# Designing a Minibinder Against LptA

The target is the lipopolysaccharide export protein LptA from an unclassified Glaciecola, a protein that helps carry lipopolysaccharide toward the outer membrane; the sequence may cover only one domain.

Target sequence: MNYRFLIIALSCLAFAATAQNSDVNAPISISAKSTFVDGVSKMSVYKEDVVITQAGLKINAQSLSIDASAGEGQEVFIATGNPATFTQLLDDGTSVTAAANEISYNVVSRTVTFNGEAQLAQETSVVKSERIEFDLINKQLIATADKSKGGRVTTVFQPEILKQQIQEQESEKN

The binder is a minibinder of 67 residues.

Starting binder: SLAALIGAAARVILRLKRRGGDVDVEYDEEENEVTIRYHNEDEDETVRVRAWEDEDGNEALRITLEQ

Predicted starting complex, target first:
Amino acid sequence: MNYRFLIIALSCLAFAATAQNSDVNAPISISAKSTFVDGVSKMSVYKEDVVITQAGLKINAQSLSIDASAGEGQEVFIATGNPATFTQLLDDGTSVTAAANEISYNVVSRTVTFNGEAQLAQETSVVKSERIEFDLINKQLIATADKSKGGRVTTVFQPEILKQQIQEQESEKN
Amino acid sequence: SLAALIGAAARVILRLKRRGGDVDVEYDEEENEVTIRYHNEDEDETVRVRAWEDEDGNEALRITLEQ
Repeated sequence: MNYRFLIIALSCLAFAATAQNSDVNAPISISAKSTFVDGVSKMSVYKEDVVITQAGLKINAQSLSIDASAGEGQEVFIATGNPATFTQLLDDGTSVTAAANEISYNVVSRTVTFNGEAQLAQETSVVKSERIEFDLINKQLIATADKSKGGRVTTVFQPEILKQQIQEQESEKN
Repeated sequence: SLAALIGAAARVILRLKRRGGDVDVEYDEEENEVTIRYHNEDEDETVRVRAWEDEDGNEALRITLEQ
């Protein structure tokens, strides 16, 4: 397995739901002020000050629903807030943070979706759009605006840092 | 939009350059797509960054990591 593909994907994409192999097996902790579990429908709902942790992952939300009705390995997780937030600590000590009105993870499609005023930040770089979707199988990030809301896809970065790095690399190659 | 493309591509370029290998960047004006190729003695990686408007006029940005 080539670690470079994982590192590039993580540094270009917000990422926590595809924890590394050991992180996938790490225990999940869900804390909330109230919970409701329906064993017949296989639905779990957690409300008020919801905190989800797994190894280096942390999600803060107002509500979390877990729909396990399709069976094990086919769950759908939906966290909502104003905003719901997501933080992933990476192996190199940096972190990726995201915020949206809704954060969802579909176990079957291995898709993480940030809906509603989505924002993804790593170091000094920020991507903003209505929706950000991570396809973990195809290693794609898609950020989409909503024109009906007057939205755009916006990228903010620190050009001074980029210019310095490019100049250093070009000087070394010459 | 072009600004979203430049910002995303710049982040990828910056990250790859910190790894010490060679980075080659190409821009395809027709597709509004930047291709960023990284290689060293052991590895080759390609990242494509594309920005477009869909049929509903929504702006979109895609980043794909290739083998």

The site combines several surfaces. A target strand, Lys139 to Ala143, offers its exposed backbone, and the loop beyond it brings Ala145, Lys147, Arg152 and Val153. Phe157, Leu162 and Gln165 lie further along the chain, while Arg4, Phe5 and Ile8 come from near its start. Glu123 adds negative charge. The binder meets this site with helix 1 and with strand 4, whose backbone pairs with the target strand.

Both the structures and the outcomes here are computed estimates of interface quality; no experiment stands behind them. Each candidate is compared with the template, the best design so far, and replaces it only if it comes out ahead.

1. **Problem.** Place arginine in place of Glu45 on strand 3, glutamate in place of Asp56 in a loop, and histidine in place of Asn58 on strand 4. How does this candidate compare with the template?
Solution. It comes out far behind in the prediction, so the template stays. There, Glu45 forms a salt bridge with the target's Arg4 and a hydrogen bond to the backbone of Phe5. Asn58 packs against Ala145 and bonds to the backbone of Lys147, while Asp56 only grazes Lys147. The candidate's pose is too uncertain to read new contacts. Arginine near Arg4 may add repulsion, but the three replacements cannot be separated.

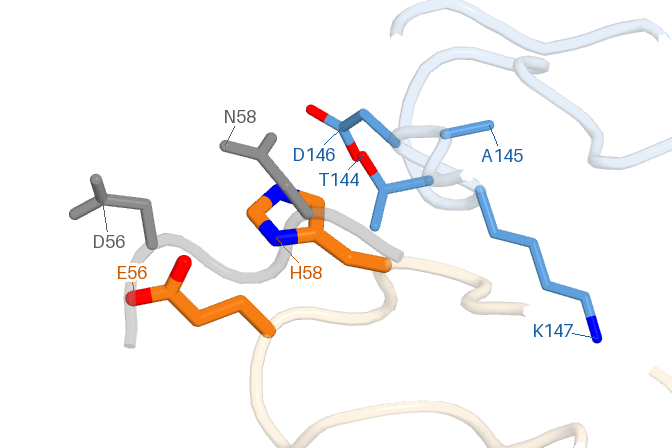
Histidine in place of Asn58 and glutamate in place of Asp56, with the old side chains gray, the new ones orange, and the target's Thr144, Ala145, Asp146 and Lys147 blue. Throughout, dashed lines are the polar contacts of just the one model drawn; some don't hold up in repeat predictions, and the text doesn't count them.

2. **Problem.** Three positions on helix 1 change together: proline in place of Ala3, alanine in place of Leu14, and arginine in place of Lys17. What happens?
Solution. There is no clear change in the prediction, and the template stays. Leu14 had packed on the target's Gln165; Ala14 makes only light contact with Ile161. Ala3 and Lys17 had touched the target lightly, and their replacements hold no lasting contact. The pose moves, and Arg19 and Glu43 of the binder lose their contacts with Arg4. The contacts alone do not explain why so many losses leave the ranking level.

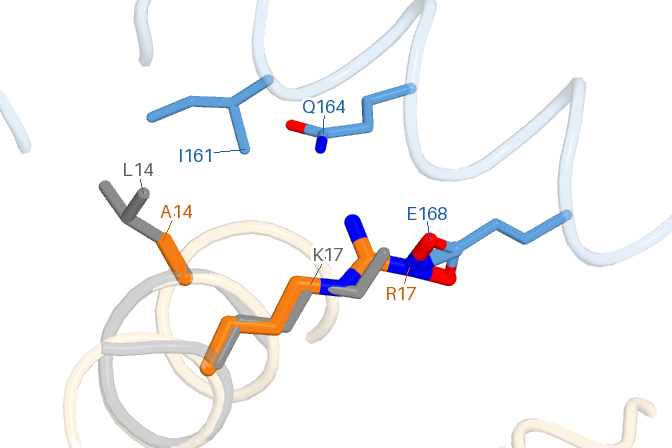
Arginine in place of Lys17 and alanine in place of Leu14, with the old binder laid onto the new pose, near the target's Ile161, Gln164 and Glu168.

3. **Problem.** Now consider valine in place of Ala10 and glutamate in place of Arg18, both on helix 1, with phenylalanine in place of Glu59 on strand 4. Is the set tolerated?
Solution. It is predicted to be strongly damaging, and the template is kept. In that template Ala10 packs on Phe157 and Leu162, Arg18 bridges to Glu123, and Glu59 bridges to Arg152 while pairing its backbone with Ala145. No dependable pose shows what follows. Glutamate at 18 would probably meet Glu123 as a like charge, though the blame cannot be assigned to one replacement.

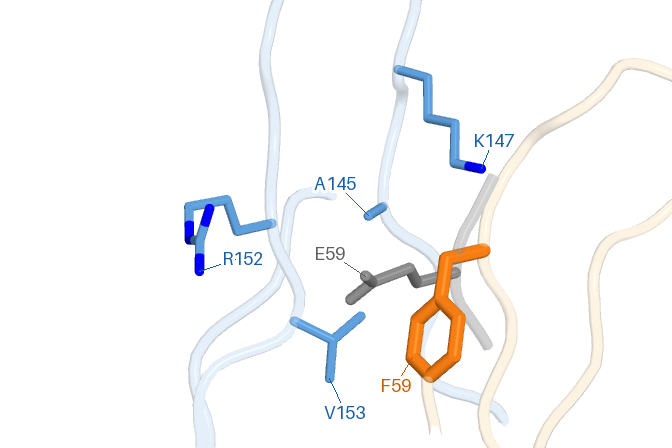
Phenylalanine in place of Glu59, beside the target's Ala145, Lys147, Arg152 and Val153.

4. **Problem.** Alanine in place of Leu14 on helix 1 appears again, this time by itself. What does it do?
Solution. Alone, it is predicted to weaken binding, and the template holds. Leu14 packs on the target's Gln165, and the candidate has no reliable pose to show what Ala14 touches. The smaller side chain probably gives up packing surface. Yet the same replacement sat in candidate 2, which held level, so its cost may depend on what surrounds it.

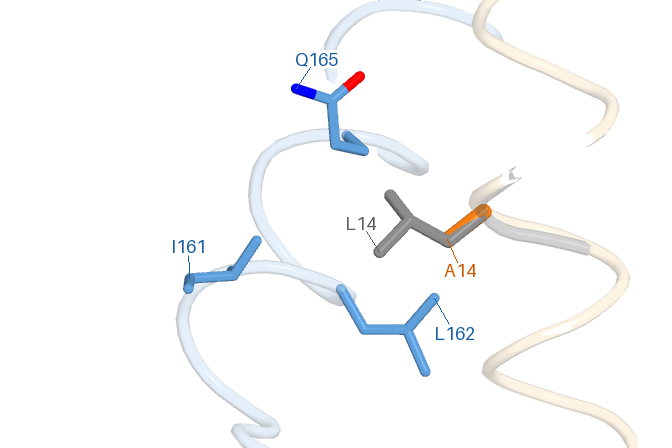
Alanine in place of Leu14, with the variant laid onto the earlier design's pose, near the target's Ile161, Leu162 and Gln165.

5. **Problem.** Strand 3 returns with a single replacement, isoleucine in place of Glu45. What becomes of the template's ranking?
Solution. The candidate is level with it in the prediction, so nothing is carried forward. Glu45 had bridged to Arg4 and bonded to the backbone of Phe5; Ile45 keeps no lasting contact with the target. Arg19 no longer packs on Arg4, and Glu43 loses its own bridge there. It seems that these charged contacts with Arg4 contribute little to the predicted interface.

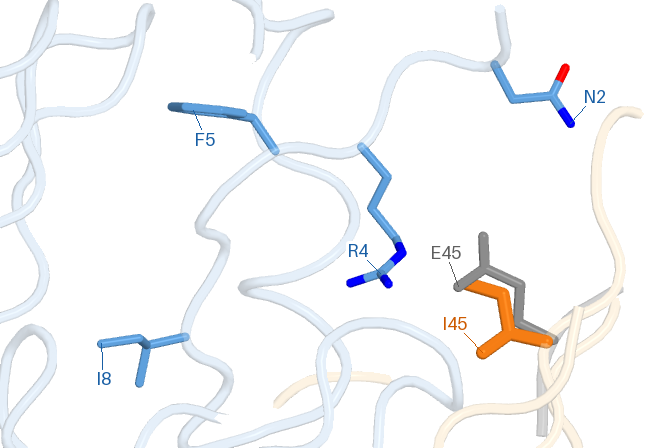
Isoleucine in place of Glu45, near the target's Asn2, Arg4, Phe5 and Ile8.

6. **Problem.** Suppose histidine stands in place of Asn40 on strand 2, serine in place of Asp56 in its loop, and asparagine in place of Leu65 on strand 4. Better or worse?
Solution. The predicted effect is negative, and the template stays. Leu65 packs on the target's Phe5 and Lys139 and pairs its backbone with Lys139, whereas Asn40 and Asp56 make only slight contacts. The new pose is not trustworthy enough to describe. Polar asparagine is probably a poorer partner for Phe5 than leucine, but the test does not isolate it.

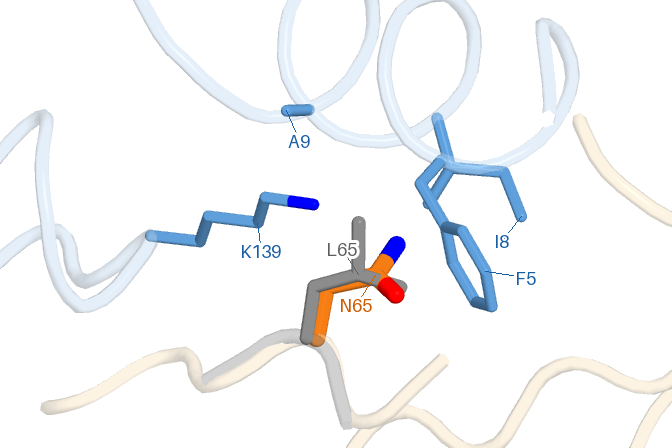
Asparagine in place of Leu65, with the variant laid onto the earlier design's pose, near the target's Phe5, Ile8, Ala9 and Lys139.

7. **Problem.** Valine in place of Ala60 adds bulk on strand 4. Does the extra size matter?
Solution. Not visibly: the prediction puts the candidate level with the template, which remains. Ala60 lightly touches Ala143, Thr144 and Val153 of the target; Val60 lightly touches Ile142, Ala143 and Thr144. The pose moves, and the binder's Arg19 and Glu43 lose their contacts with Arg4. The larger side chain seems to find no firm packing here.

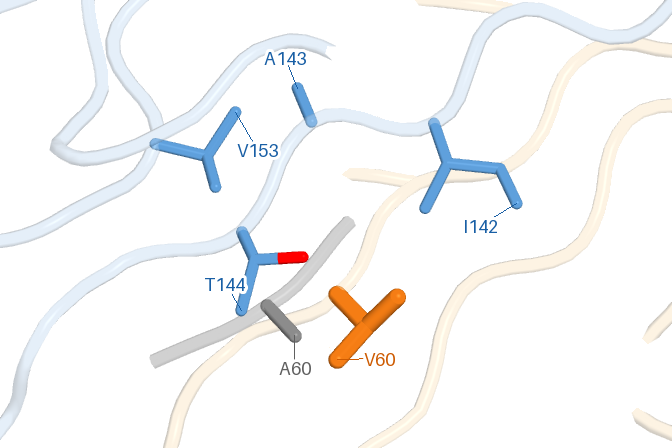
Valine in place of Ala60, near the target's Ile142, Ala143, Thr144 and Val153.

8. **Problem.** Keep valine in place of Ala60, and add methionine in place of Arg11 on helix 1 and lysine in place of Asp22 at strand 1. What changes?
Solution. This candidate comes out far ahead in the prediction and becomes the template, carrying Met11, Lys22 and Val60. Arg11 had bridged to Glu123 and packed on Ser125; Met11 gives up the bridge and packs on Ser125 and Val127. Ile63 now packs on Phe15 and Leu141, while the Arg4 contacts disappear. Position 22 has no lasting contact before or after. Valine alone made no clear difference, so the gain needs at least one of the other two. Uncharged methionine probably suits Val127 better than arginine.

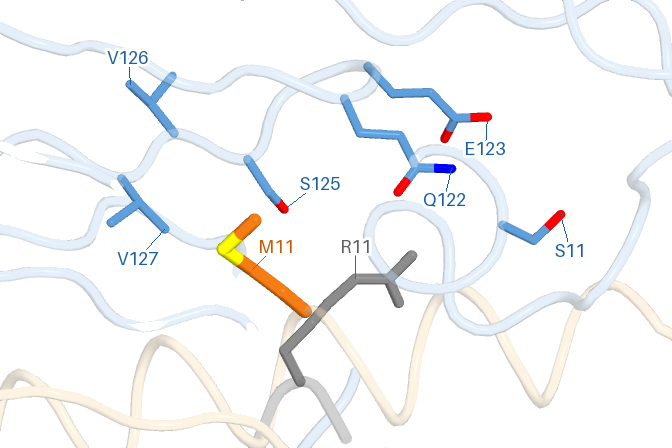
Methionine in place of Arg11, near the target's Ser11, Gln122, Glu123, Ser125, Val126 and Val127.

9. **Problem.** On the new template, try phenylalanine in place of Leu16 on helix 1, with glutamine in place of Gly57 and lysine in place of Glu59 on strand 4. Do they help?
Solution. Together they are inferior by the predicted score, and the template stays. Glu59 had bridged to Arg152; Lys59 keeps its backbone pairing with Ala145 but packs on Lys147 instead. Gln57 gains backbone pairing with Lys147, and position 16 has no lasting contact either way. Asn58 loses its contacts with Ala145 and Lys147, and Met11 leaves Val127. Lysine among the target's positive charges is a likely handicap, though not an isolated one.

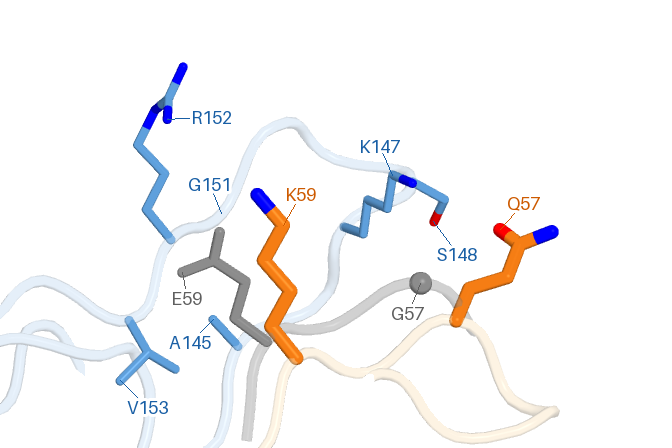
Lysine in place of Glu59 and glutamine in place of Gly57, with the old binder laid onto the new pose, near the target's Ala145, Lys147, Ser148, Gly151, Arg152 and Val153.

10. **Problem.** What if arginine takes the place of Lys17, glutamate the place of Arg19, and threonine the place of Asp56?
Solution. The set is predicted to be tolerated, with no clear change, and the template continues. Lys17 bonds to Gln165 and bridges to Glu168; Arg17 keeps the first contact and loses the second. Arg19 had bonded to the backbone of Ala16, while Glu19 packs on Ile8. Position 56 merely grazes Lys147 throughout. Glu59 loses packing on Arg152, and Ile63 loses Phe15. The contacts do not explain why these losses leave the ranking level.

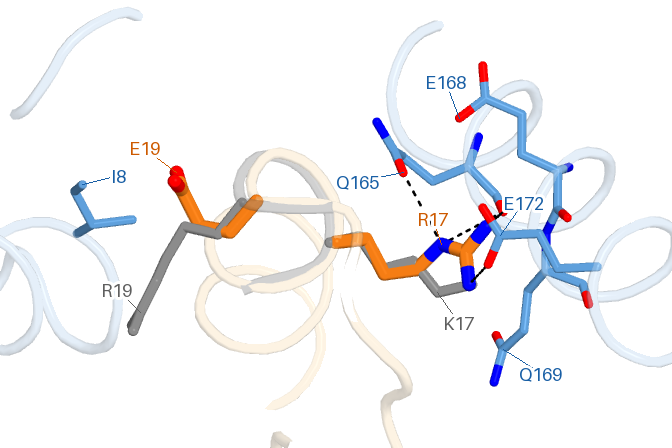
Arginine in place of Lys17 and glutamate in place of Arg19, with the old binder laid onto the new pose, near the target's Ile8, Gln165, Glu168, Gln169 and Glu172.

11. **Problem.** Leucine in place of Ile6 on helix 1 exchanges one greasy side chain for another of the same size but different shape. Can that matter?
Solution. It is predicted to be advantageous, by a plain margin, and Leu6 joins the template. Ile6 packs on the target's Phe157; Leu6 packs on both Phe157 and Leu162. Nearby, Ala10 gains Ile161, Met11 gains Val126, and Val23 gains Gln165. This replacement stands alone, so the predicted gain is its own, probably through broader nonpolar packing.

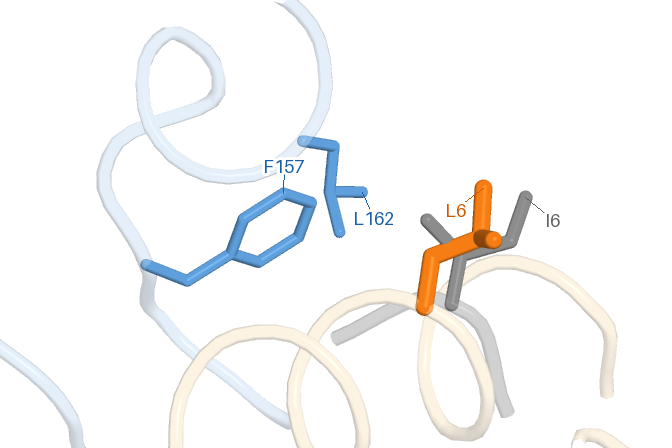
Leucine in place of Ile6, near the target's Phe157 and Leu162.

12. **Problem.** At the end of strand 4 and just beyond, set glutamate in place of Ile63, tyrosine in place of Leu65, and phenylalanine in place of Gln67. Does the candidate gain?
Solution. It falls far behind in the prediction, and the template is unchanged. Tyr65 and Phe67 both pack on Phe15 and Lys139, and the backbone pairing survives at 63 and 65. But Glu63 loses Ile63's packing on Phe15, and the helix loses contacts with Thr155, Ile161 and Leu162. A charged side chain probably suits the nonpolar surface near Phe15 badly, although the aromatic replacements may share the cost.

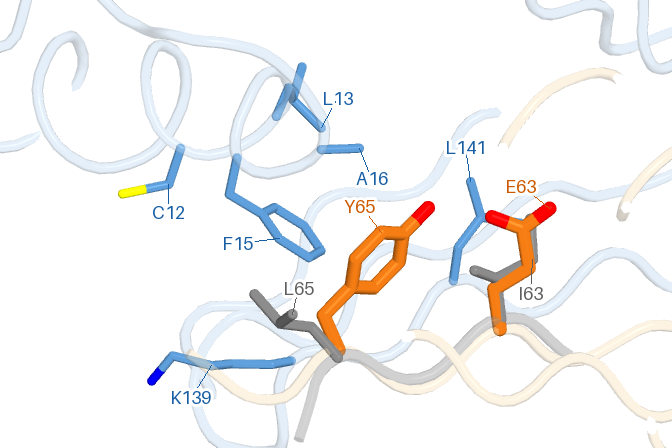
Tyrosine in place of Leu65 and glutamate in place of Ile63, near the target's Cys12, Leu13, Phe15, Ala16, Lys139 and Leu141.

13. **Problem.** Tryptophan in place of Val12 on helix 1, alanine in place of Val47 on strand 3, and leucine in place of Ile63 on strand 4 are all nonpolar. Is the exchange neutral?
Solution. No, this candidate is predicted to bind less well, and the template stays. Trp12 packs on Phe15 just as Val12 did, and position 47 has no lasting contact in either design. Leu63 keeps its backbone pairing with Leu141 but loses Phe15. Arg15 also loses its bridge to Asp92 and its bond to Thr94. The lost contacts may account for the result, but no single replacement can be held responsible.

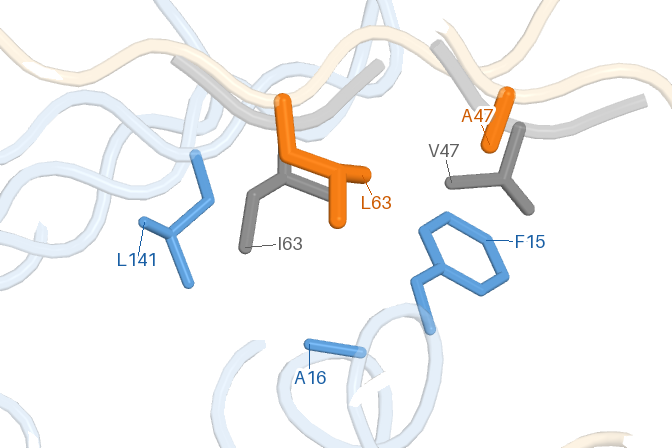
Leucine in place of Ile63 and alanine in place of Val47, near the target's Phe15, Ala16 and Leu141.

14. **Problem.** Return isoleucine in place of Leu6, and add histidine in place of Leu14 and isoleucine in place of Asn58. Where does this land?
Solution. It lands level with the template in the prediction, so the template stays. Ile6 keeps Phe157 but loses Leu162. His14 still packs on Ile161 and gains a hydrogen bond to Glu123. Ile58 packs on Thr144 and Asp146, giving up Ala145 and the backbone of Lys147. Elsewhere, Glu53 gains a bridge to Lys147, while Ala10 loses Ile161. Gains and losses may offset one another.

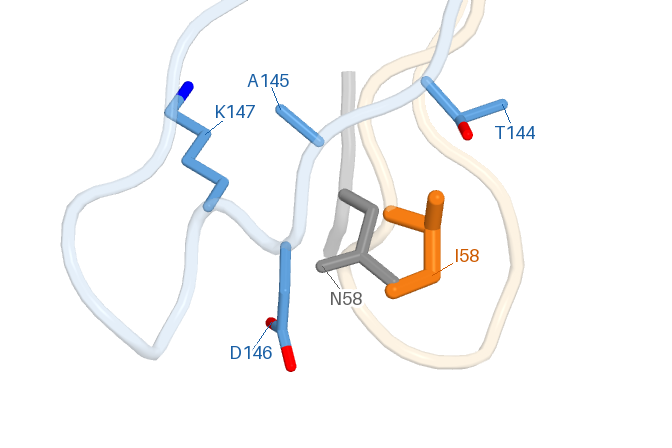
Isoleucine in place of Asn58, near the target's Thr144, Ala145, Asp146 and Lys147.

15. **Problem.** Arg19, near the end of helix 1, gives way to asparagine. How much depends on it?
Solution. Little, it appears: the replacement is predicted to be tolerated without clear change, and the template keeps Arg19. The arginine's side chain bonds to the backbone of Ala16, whereas Asn19 packs on Thr18. That single hydrogen bond is probably not a major support of the predicted interface.

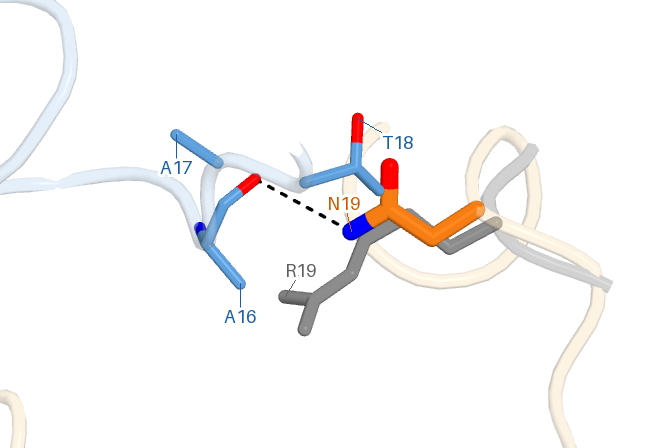
Asparagine in place of Arg19, near the target's Ala16, Ala17 and Thr18.

16. **Problem.** Ala10 lies on the face of helix 1 that meets the target. Would leucine in place of Ala10 fill more space?
Solution. The replacement is predicted to be severely damaging, and the template holds. Ala10 packs on Phe157, Ile161 and Leu162; Leu10 keeps only Phe157. The pose shifts, Leu6 loses Leu162, Met11 trades Val126 for Thr155, and Ala3 loses its backbone bond to Thr155. The larger side chain probably does not fit where alanine sits close to the target.

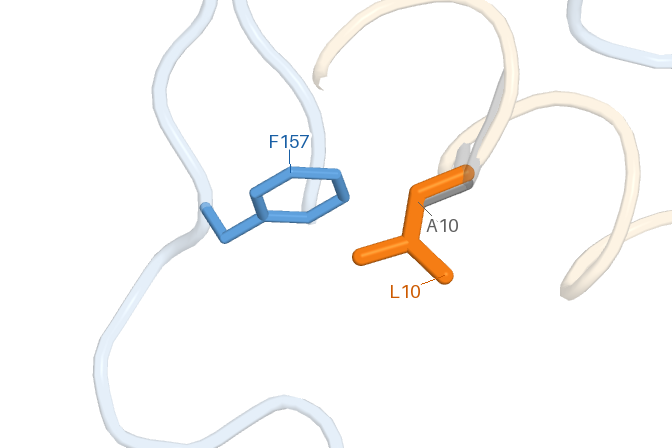
Leucine in place of Ala10, with the old binder laid onto the new pose, near the target's Phe157.

17. **Problem.** Finally for strand 4, put tryptophan in place of Asn58. Does a large aromatic ring improve on a small polar side chain?
Solution. The prediction shows no clear difference, and the template stands. Asn58 packs on Ala145 and bonds to the backbone of Lys147. Trp58 packs on Thr144, Ala145 and Asp146 without that bond. Glu53 gains a bridge to Lys147 and Gly57 gains backbone pairing with it, but Glu59 loses its bridge to Arg152. The new contacts may simply balance the lost ones.

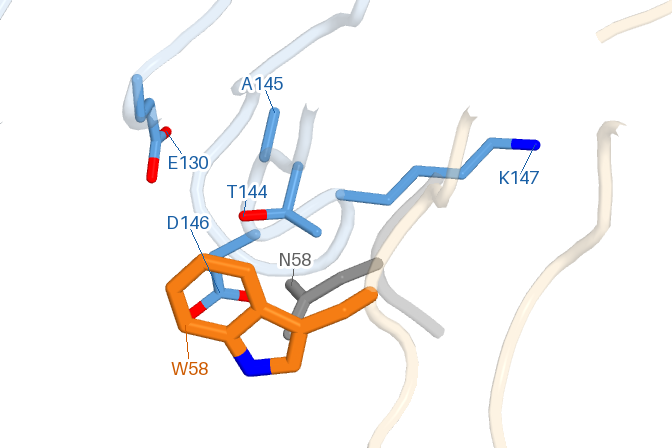
Tryptophan in place of Asn58, near the target's Glu130, Thr144, Ala145, Asp146 and Lys147.

The overall best is therefore candidate 11, which differs from the starting binder by Leu6, Met11, Lys22 and Val60 and is predicted to be far superior to it.

Final binder: SLAALLGAAAMVILRLKRRGGKVDVEYDEEENEVTIRYHNEDEDETVRVRAWEDEDGNEVLRITLEQ

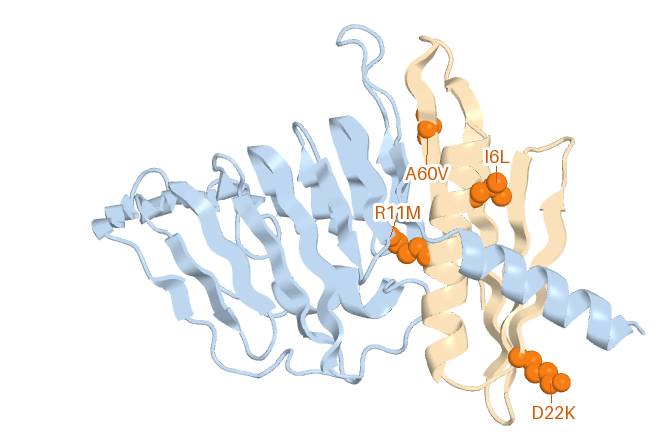
The whole final complex, with the target pale blue, the binder pale orange, and the side chains that differ from the start shown as orange spheres.

What does this target want from a binder? The predictions favor a helix with a nonpolar face against Phe157, Ile161 and Leu162. Position 10 needs a small side chain: leucine alone is severely damaging there, and valine appears in a failed set. Position 6 favors leucine, although isoleucine was tolerated alongside two other replacements. Position 11 appears to favor uncharged methionine, with the reservation that Lys22 arrived with it. At position 14, leucine beats alanine when tested alone, but both alanine and histidine were tolerated in sets.

On strand 4, the predictions favor keeping the backbone pairing with Lys139 to Ala145, with nonpolar Ile63 and Leu65 along it. Every set that altered either residue fell behind, though none isolated one. Pairing is not sufficient, since candidates that kept it still lost ground. Glu59 suits Arg152 by charge, and sets with phenylalanine or lysine there did worse; even so, candidate 17 lost that bridge without clear cost.

Positions 17, 19 and 58 look more permissive, though histidine at 58 was part of a failed set. The predictions advise against extra bulk at position 10 and, more tentatively, against charge at 63 or positive charge near Arg4, Lys147 and Arg152. They also warn against counting new contacts as gains without asking what was lost to obtain them.